# Reading the interface between a helical minibinder and a *Streptomycetaceae* protein

The starting design is a 77-residue minibinder that lays its first and third helices, along with one loop, against a surface made mostly of β-strands. That surface belongs to the target, a pyridoxamine 5'-phosphate oxidase family protein from *Streptomycetaceae*. All structures here are computed rather than measured, as is every verdict on whether an edit strengthens, weakens or preserves binding.

Target sequence: MTSTREPLTERECLQLLAGARVGRLVYTAAALPAVLPMRFSFDRPGGFLLLLPGPEDVAHAVDGTIVAFEAGEIDASDGSGWTVTVLGQAVVEPMSPSAREPAQPGADLRLRAECVTGHRILPSLLASP

Starting design: SSEEERRRRELEEKAQQLLTVVQALAREAGIELSPEEKKLIFEFALSYLKKNGYSVESLIEFVREAEAMLEEIRKAQ

Computed backbone of the complex, before any changes:
Amino acid sequence: MTSTREPLTERECLQLLAGARVGRLVYTAAALPAVLPMRFSFDRPGGFLLLLPGPEDVAHAVDGTIVAFEAGEIDASDGSGWTVTVLGQAVVEPMSPSAREPAQPGADLRLRAECVTGHRILPSLLASP
Amino acid sequence: SSEEERRRRELEEKAQQLLTVVQALAREAGIELSPEEKKLIFEFALSYLKKNGYSVESLIEFVREAEAMLEEIRKAQ
């Protein structure tokens, strides 16, 4: 058994998510897996990811469904980094009328961070513990 | 009846969503799933949903079971 990865605790996963800005939504479309890169923010007090404006048809397709959202970083110099996956039900975010702008159509998605898993990716050979 | 067919289709769609989640977990862990393993996981997800329902609590337990299955698959590779 060879491991280049070590499991992260839930607390570590949430801390890493708080510092990240981009990830990938993994969802089901027409009975097939689909992937959509998205910007996001983590609302730490609320415990949810706000996935920033994407195609409106995707938002409607995933509303109320179970999805995965993956964030991570890889250091190109030694391959070290981390990956975190948030699993849960996607819900279309109701937009505040005062915050809406007619020239920017789209729908935000909310994903509650109740089921979180992740790994630290270890360096190739130079920093092996 | 057509109502029972509708409920069956909805359950299968939810099981496909759970399979998609397991595929994301496998990808994160570096595990490649065969078509036979995907079918087994889909059938497990269906059975799981029939017993436990479709909720966040059920998802948490499902993920624990799925991670154990993925570890067994990793050991066999």
């Amino acid at each position: 058994m060879t491991s280049t990865r070590e499991p992260l605790t839930e607390r570590e996963c949430l801390q890493l998510l708080a510092g990240a800005r981009v990830g990938r939504l993994v969802y089901t479309a027409a009975a097939l897996p689909a992937v959509l890169p998205m910007r996001f923010s983590f609302d730490r007090p609320g415990g949810f990811l706000l996935l920033l404006p994407g195609p409106e048809d995707v938002a409607h397709a995933v509303d109320g469904t179970i999805v995965a959202f993956e964030a991570g970083e890889i250091d190109a110099s030694d391959g070290s980094g981390w990956t975190v996956t948030v699993l849960g039900q996607a819900v279309v975010e109701p937009m505040s009328p005062s915050a809406r702008e007619p020239a920017q159509p789209g729908a935000d998605l909310r994903l509650r961070a109740e089921c979180v898993t992740g790994h630290r990716i270890l360096p190739s050979l130079l920093a092996s513990p | 009846s057509s109502e029972e067919e509708r409920r069956r289709r909805e359950l299968e769609e939810k099981a496909q969503q759970l399979l998609t989640v397991v595929q994301a977990l496998a990808r994160e862990a570096g595990i490649e799933l065969s078509p036979e393993e995907k079918k087994l996981i889909f059938e497990f997800a269906l059975s799981y949903l029939k017993k436990n329902g479709y909720s966040v609590e059920s998802l948490i337990e499902f993920v624990r079971e799925a991670e154990a299955m993925l570890e067994e698959i990793r050991k066999a590779q």

The binder's first helix runs from the target's Ala31 and Thr28, past Ile66 and Leu87, to His119. The loop meets Ile66, and the third helix reaches Glu114 and Cys115. Each design below makes one edit to the parent, the best design so far, and is compared with it. An edit is carried forward only where stated.

## Around the target's Leu87, Ile66 and Thr117

Leu25, in the binder's first helix, packs against the target's Leu87. What does Leu25 to Phe do to the interaction?

Prediction: It loosens the interaction. The design has no reliable pose, so its new contacts are unknown. A rigid aromatic ring may fit this spot less well than a branched aliphatic side chain.

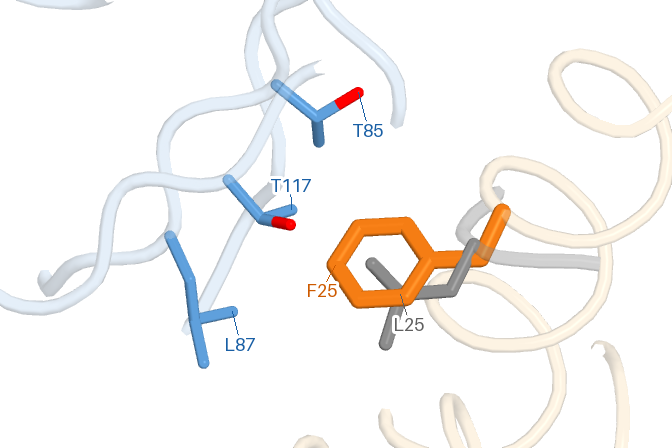
Leu25 to Phe near Thr85, Leu87 and Thr117, with the old side chain gray, the new one orange and the target's residues blue. Dashes in these pictures mark polar contacts in a single prediction; the discussion ignores those that don't recur across predictions.

The binder's loop residue Tyr54 rests on the target's Ile66 and hydrogen-bonds to its backbone. Would Tyr54 to Glu help or hurt?

Prediction: Hurt. The binder cannot be placed with confidence. Glutamate lacks the ring and normally cannot donate a hydrogen bond, so both of tyrosine's roles are probably lost.

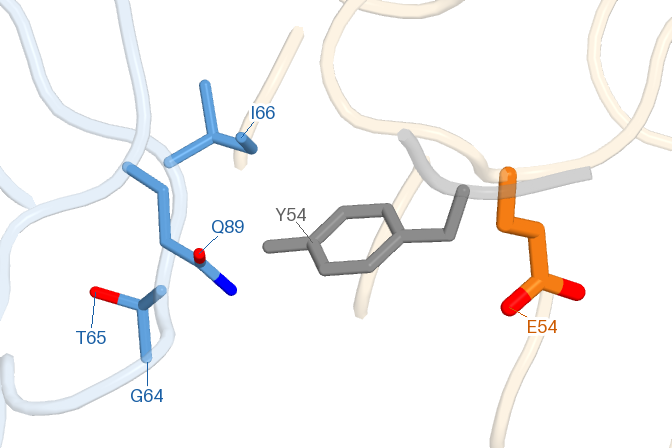
Tyr54 to Glu beside the target's Gly64, Thr65, Ile66 and Gln89.

Glu67, in the binder's third helix, only grazes the target's Thr117. Would Glu67 to Arg disrupt binding?

Prediction: No, binding looks undisturbed, and the parent stays. Arginine brushes the target's Cys115, Val116 and Thr117. Such light contact probably explains why reversing the charge matters so little.

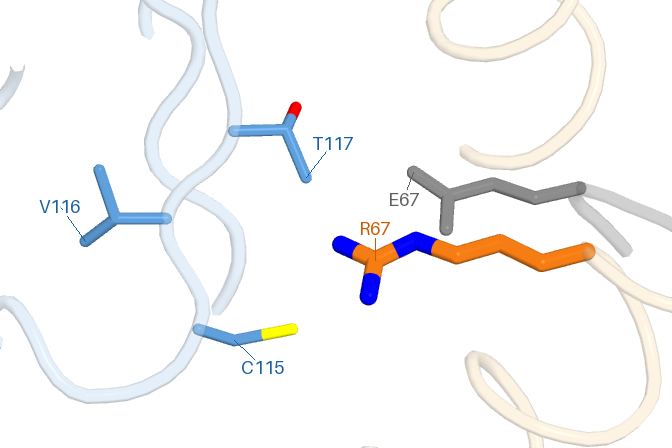
Glu67 to Arg beside the target's Cys115, Val116 and Thr117.

The binder's Tyr54 provides packing and a hydrogen bond at the target's Ile66. What does Tyr54 to Gln do to the interaction?

Prediction: It loosens it, leaving the pose uncertain. Glutamine is neutral and can donate a hydrogen bond, so glutamate's charge is unlikely to be the whole explanation. Both replacements lack tyrosine's reach and flat surface.

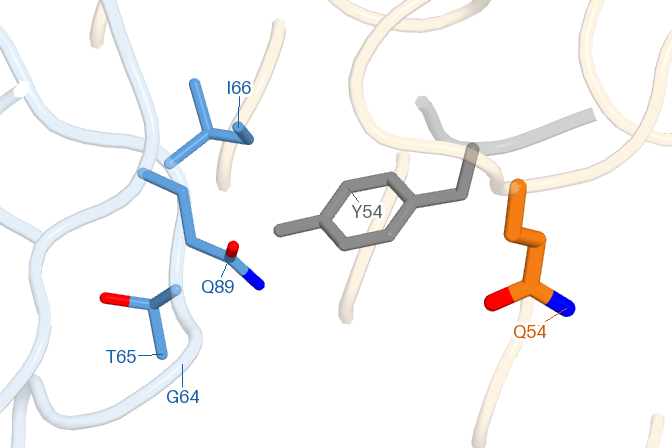
Tyr54 to Gln near the target's Thr65, Ile66 and Gln89.

Val21, in the binder's first helix, packs against the target's Ile66 and Leu87. Would Val21 to Ile help or hurt?

Prediction: Hurt. No dependable pose emerges. Isoleucine is only one carbon larger and still hydrophobic, which suggests there is little spare room here.

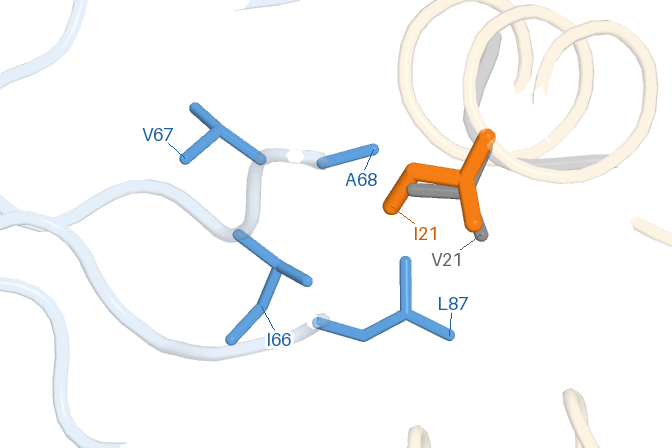
Val21 to Ile among the target's Ile66, Val67, Ala68 and Leu87.

Gln17, on the same binder helix, lies against the target's Thr65 and hydrogen-bonds to the backbone of Ile66. Would Gln17 to Ser disrupt binding?

Prediction: Yes, binding is weakened, and the binder's position becomes doubtful. Serine is polar too, but probably too short to make the same contacts.

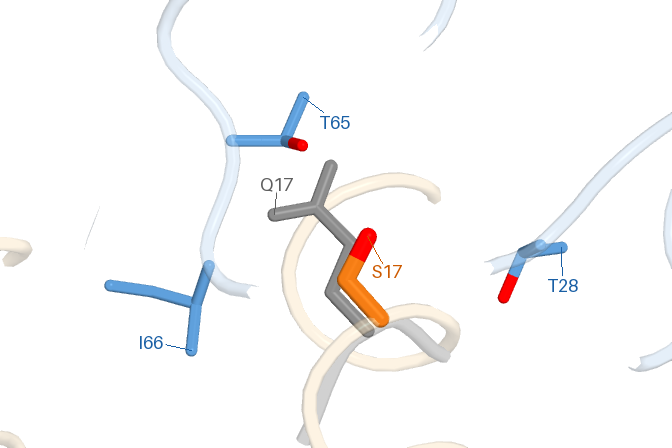
Gln17 to Ser near the target's Thr28, Thr65 and Ile66.

The binder's Tyr54 meets the target's Ile66 with both a ring and a hydroxyl. What does Tyr54 to Phe do to the interaction?

Prediction: It loosens it, again without a trustworthy pose. Only the hydroxyl is removed, which points to the hydrogen bond as important. Taken together, the three replacements suggest that this position needs the ring and its polar tip.

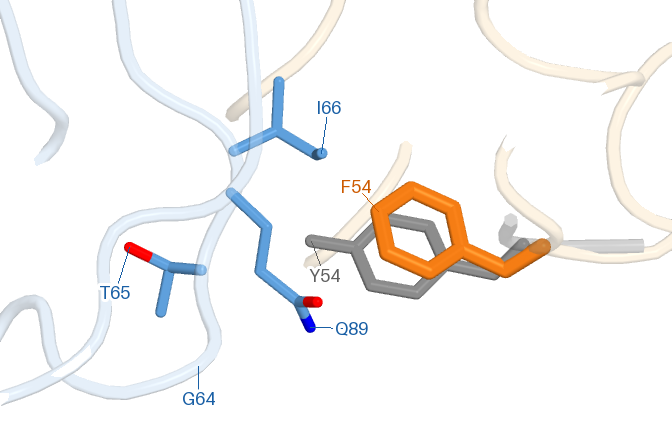
Tyr54 to Phe, laid onto the parent's pose, beside the target's Thr65 and Ile66.

## Along the target's Glu114 to His119

Glu28, in the binder's first helix, packs against the target's Thr83, Gly118 and His119. Would Glu28 to Leu help or hurt?

Prediction: Hurt, and badly. The design finds no convincing pose. This patch offers hydroxyls, a histidine and backbone groups, which leucine might cover without supplying any hydrogen bonds.

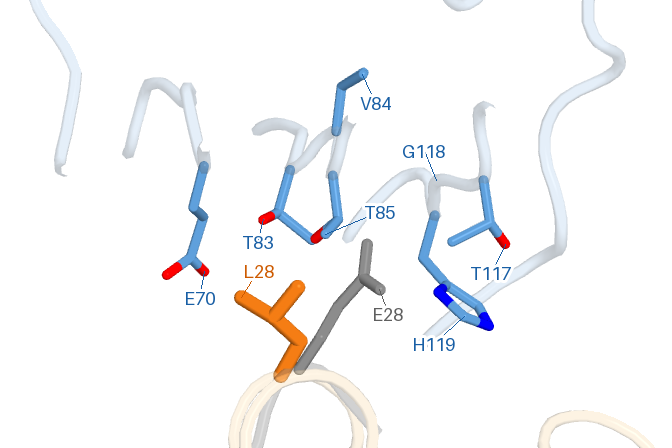
Glu28 to Leu, laid onto the parent's pose, near the target's Thr83, Thr85, Gly118 and His119.

Val63, in the binder's third helix, sits against the target's Leu87 and Cys115. Would Val63 to Ala disrupt binding?

Prediction: No, binding holds about level, and the parent keeps its valine. Alanine makes only faint contact with the same two residues, so this packing seems to contribute little.

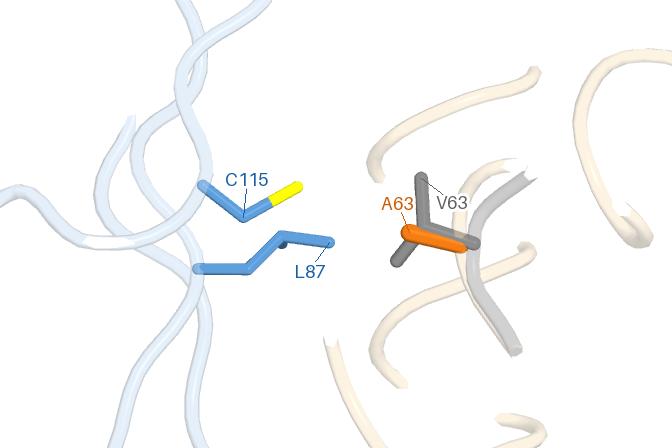
Val63 to Ala opposite the target's Leu87 and Cys115.

One turn away, the binder's Ile60 packs against the target's Cys115. What does Ile60 to Arg do to the interaction?

Prediction: It tightens the interaction, and this design becomes the parent. Arginine still packs against Cys115 and adds a salt bridge to the target's Glu114, a pairing that probably explains the gain. Elsewhere, the binder's Arg27 backbone gains a hydrogen bond to the target's Arg5, its Leu59 reaches Cys115, and its Val63 leaves Leu87.

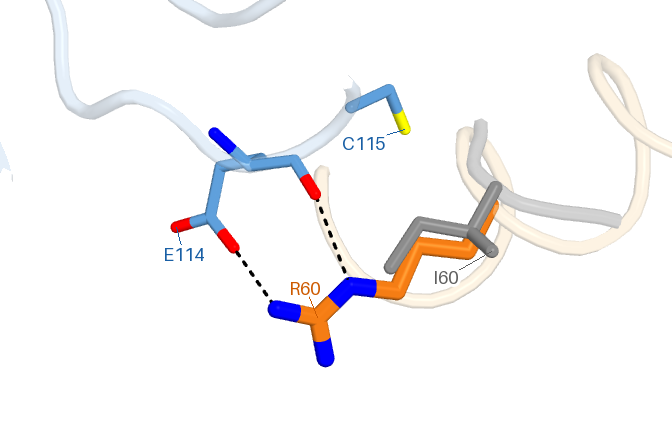
Ile60 to Arg beside the target's Glu114 and Cys115.

Farther along the third helix, the binder's Arg74 just skims the target's His119. Would Arg74 to Asp help or hurt?

Prediction: Help. The edit joins Arg60 in the new parent. Aspartate makes no lasting contact with the target, so the contacts do not explain the improvement.

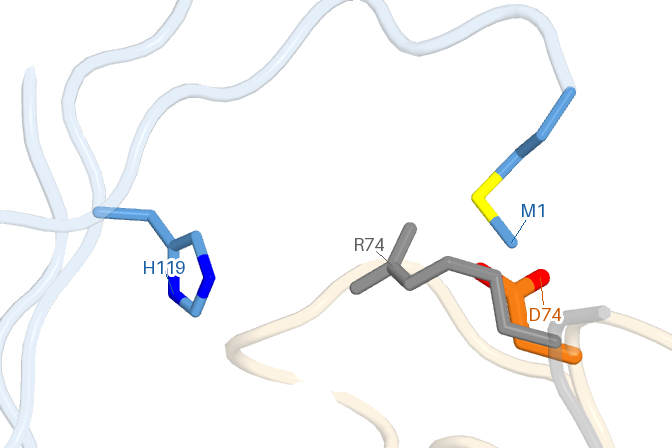
Arg74 to Asp, shown with the target's Met1 and His119.

## Across the first helix's footprint

In this parent, the binder's Glu28 packs against the target's Thr83, Thr85, Gly118 and His119. It hydrogen-bonds to Thr117, Gly118 and His119, and through its own backbone to Arg5. Would Glu28 to Arg disrupt binding?

Prediction: Yes, severely, and no pose can be trusted. Arginine is long and donates hydrogen bonds where glutamate accepts them, so it probably cannot fit the same network.

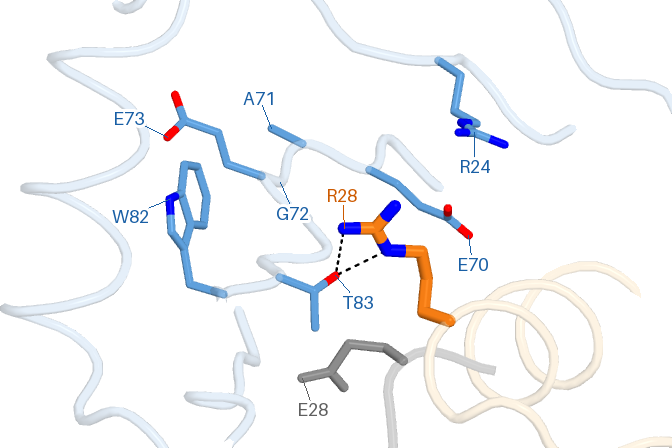
Glu28 to Arg, shown with the target's Arg24, Glu70, Trp82 and Thr83.

Gln16, earlier in the binder's first helix, packs against the target's Thr28 and Ala31. What does Gln16 to Val do to the interaction?

Prediction: It loosens it greatly. Valine keeps only Ala31. The binder's Thr20 also loses the target's Pro33, and its Val21 loses Ile66 and Val67. The binder's Glu67 gains a hydrogen bond to Thr117, but its Arg27 comes near the target's like-charged Arg24. The short, branched side chain may shift how the whole helix sits.

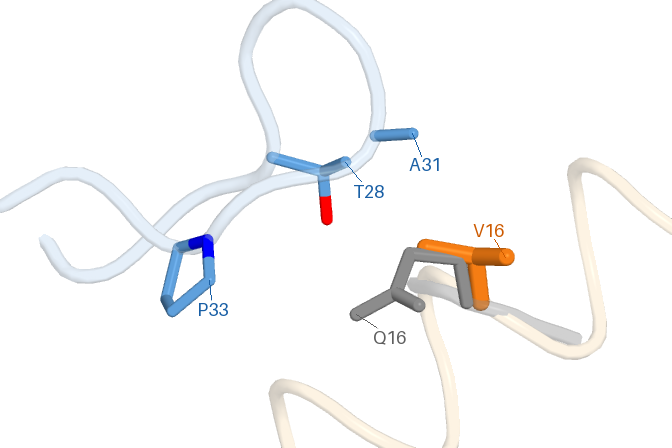
Gln16 to Val near the target's Thr28, Ala31 and Pro33.

The binder's Glu28 sits in a hydrogen-bond network involving the target's Thr117, Gly118 and His119. Would Glu28 to Asn help or hurt?

Prediction: Help, and Asn28 is carried into the next parent. Asparagine gives up Thr117 and Gly118, but hydrogen-bonds to the side chains of Thr83, Thr85 and His119 and to the backbone of Thr83. It packs against Thr85, while its own backbone bonds to Arg5 and His119. A compact amide that both donates and accepts seems to suit this polar patch better than glutamate, and much better than leucine or arginine.

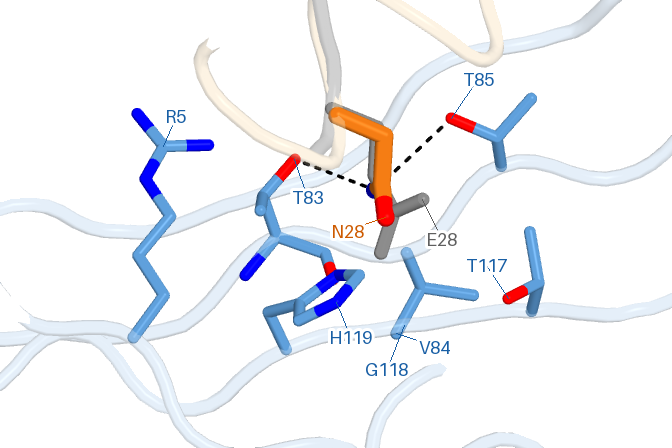
Glu28 to Asn among the target's Arg5, Thr83, Thr85 and His119.

## Near the target's Glu114, Arg5 and Ile66

Val56, in the binder's third helix, packs against the target's Gln89 and Glu114. Would Val56 to Phe disrupt binding?

Prediction: Yes, by a wide margin. Phenylalanine keeps only Glu114, and the binder's nearby Tyr54 loses its packing against the target's Thr65. The ring may be too bulky to let this end of the helix settle.

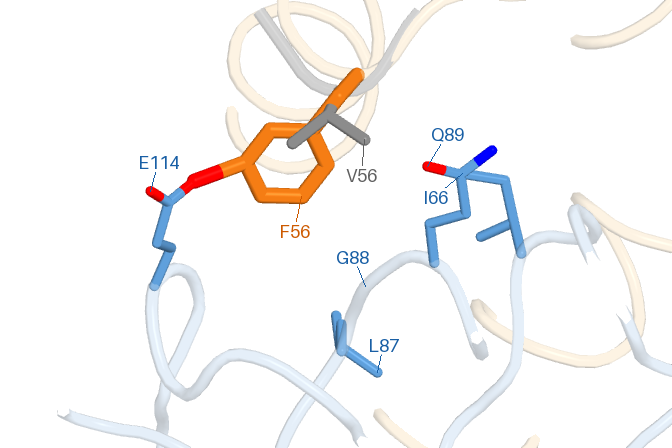
Val56 to Phe near the target's Ile66, Gly88, Gln89 and Glu114.

Ala29, in the binder's first helix, lightly touches the target's Arg5 and His119. What does Ala29 to Gly do to the interaction?

Prediction: It loosens it sharply. Glycine grazes only Arg5. The binder's Arg27 loses its backbone bond to Arg5, and its Tyr54 loses packing against Thr65. Alanine's own contacts seem too slight to explain this, but glycine's flexibility may destabilize the helix beside Asn28.

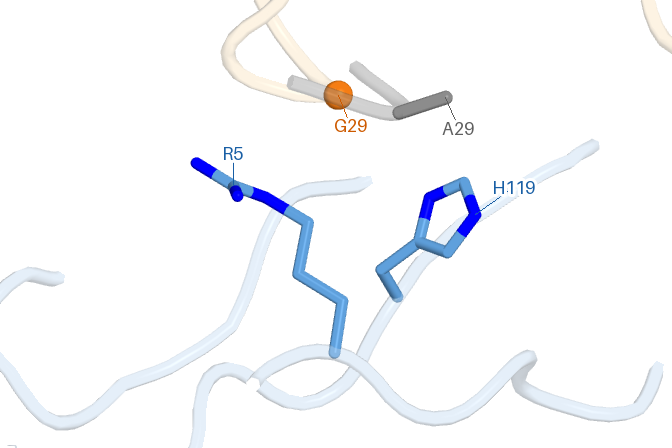
Ala29 to Gly near the target's Arg5 and His119.

The binder's Arg60 packs against the target's Cys115 and, in this parent, hydrogen-bonds to the backbone of Glu114. Would Arg60 to Leu help or hurt?

Prediction: Hurt considerably, with the pose left unresolved. Like the original isoleucine, leucine offers only nonpolar surface. Arginine's advantage over both probably comes from its polar contact with Glu114.

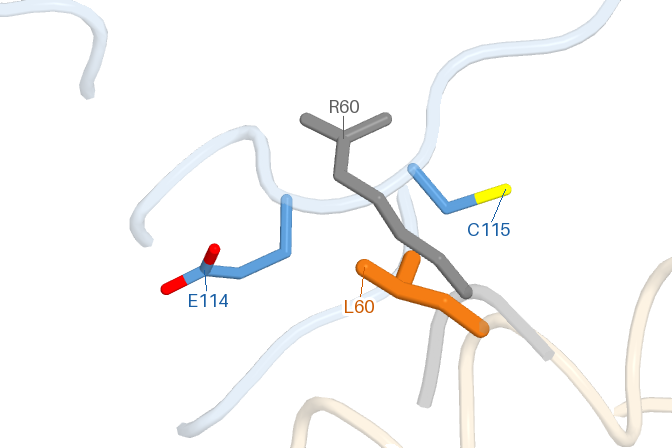
Arg60 to Leu beside the target's Glu114 and Cys115.

Next to it, the binder's Leu59 packs against the target's Ile66, Leu87 and Cys115. Would Leu59 to Gln disrupt binding?

Prediction: Yes, heavily. Glutamine only brushes Leu87, Gly88 and Cys115. The binder's Ala24 gains packing against the target's Val26, but its Arg27 loses the bond to Arg5, and its Asn28 loses the Thr83 backbone bond and Thr85 packing. A polar amide probably fits this hydrophobic patch poorly, unsettling more distant contacts.

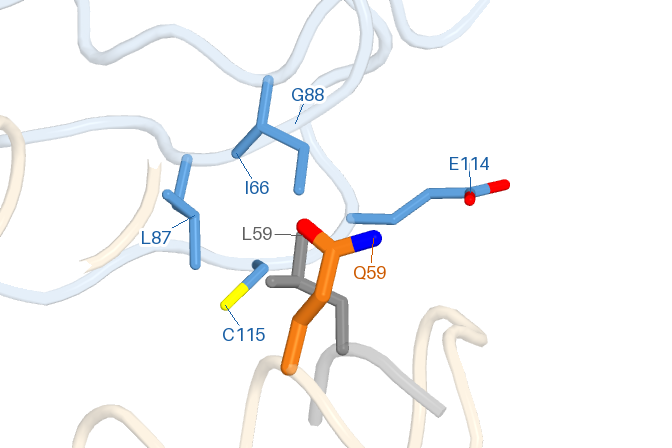
Leu59 to Gln among the target's Ile66, Leu87, Gly88 and Cys115.

Leu18, in the binder's first helix, rests against the target's Ile66 in this parent. What does Leu18 to Gln do to the interaction?

Prediction: It loosens it greatly. Glutamine holds no consistent contact with the target. As at position 59, the likely cost is lost hydrophobic packing around Ile66.

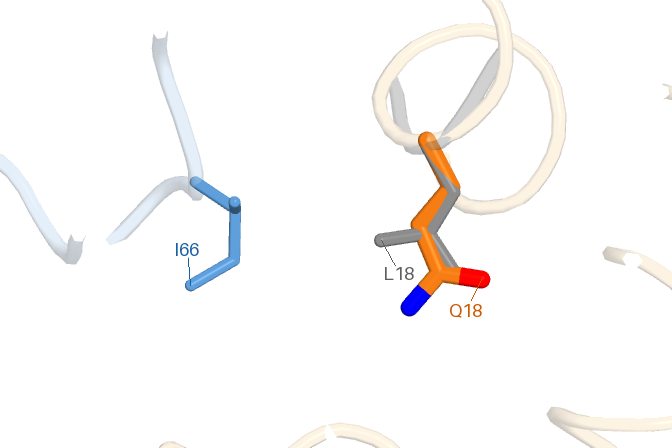
Leu18 to Gln beside the target's Ile66.

## The whole interface

The best design carries Ile60 to Arg, Arg74 to Asp and Glu28 to Asn. It is predicted to bind far better than the starting design, and its modelled interface is confident. In that model, the binder's Arg27 also forms a salt bridge with the target's Glu70.

Final design: SSEEERRRRELEEKAQQLLTVVQALARNAGIELSPEEKKLIFEFALSYLKKNGYSVESLREFVREAEAMLEEIDKAQ

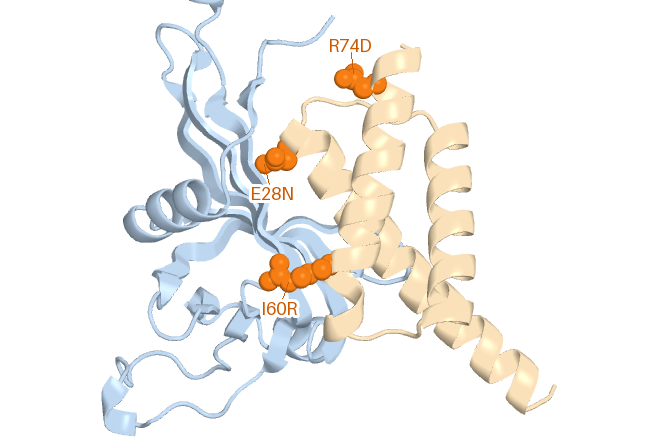
The final complex, with the target pale blue, the binder pale orange and the side chains that differ from the start as orange spheres.

The predictions favor a closely fitted hydrophobic center, with the binder's Leu18, Val21, Leu25 and Leu59 covering the target's Ile66 and Leu87. They disfavor polar side chains at binder positions 18 and 59, and extra bulk at 21, 25 and nearby 56.

Around that center, they favor specific polar partners from the binder: Tyr54 with both ring and hydroxyl for the target's Ile66, Arg60 for Glu114, and a compact Asn28 for Thr83, Thr85 and His119. Positions 16 and 17 do better with glutamine than with the shorter side chains tried. Binder positions 63 and 67 tolerate their edits, and aspartate is preferred to arginine at 74 for no evident structural reason. The remaining choices to avoid, on these predictions, are leucine or arginine at 28, a purely nonpolar side chain at 60, and glycine at 29.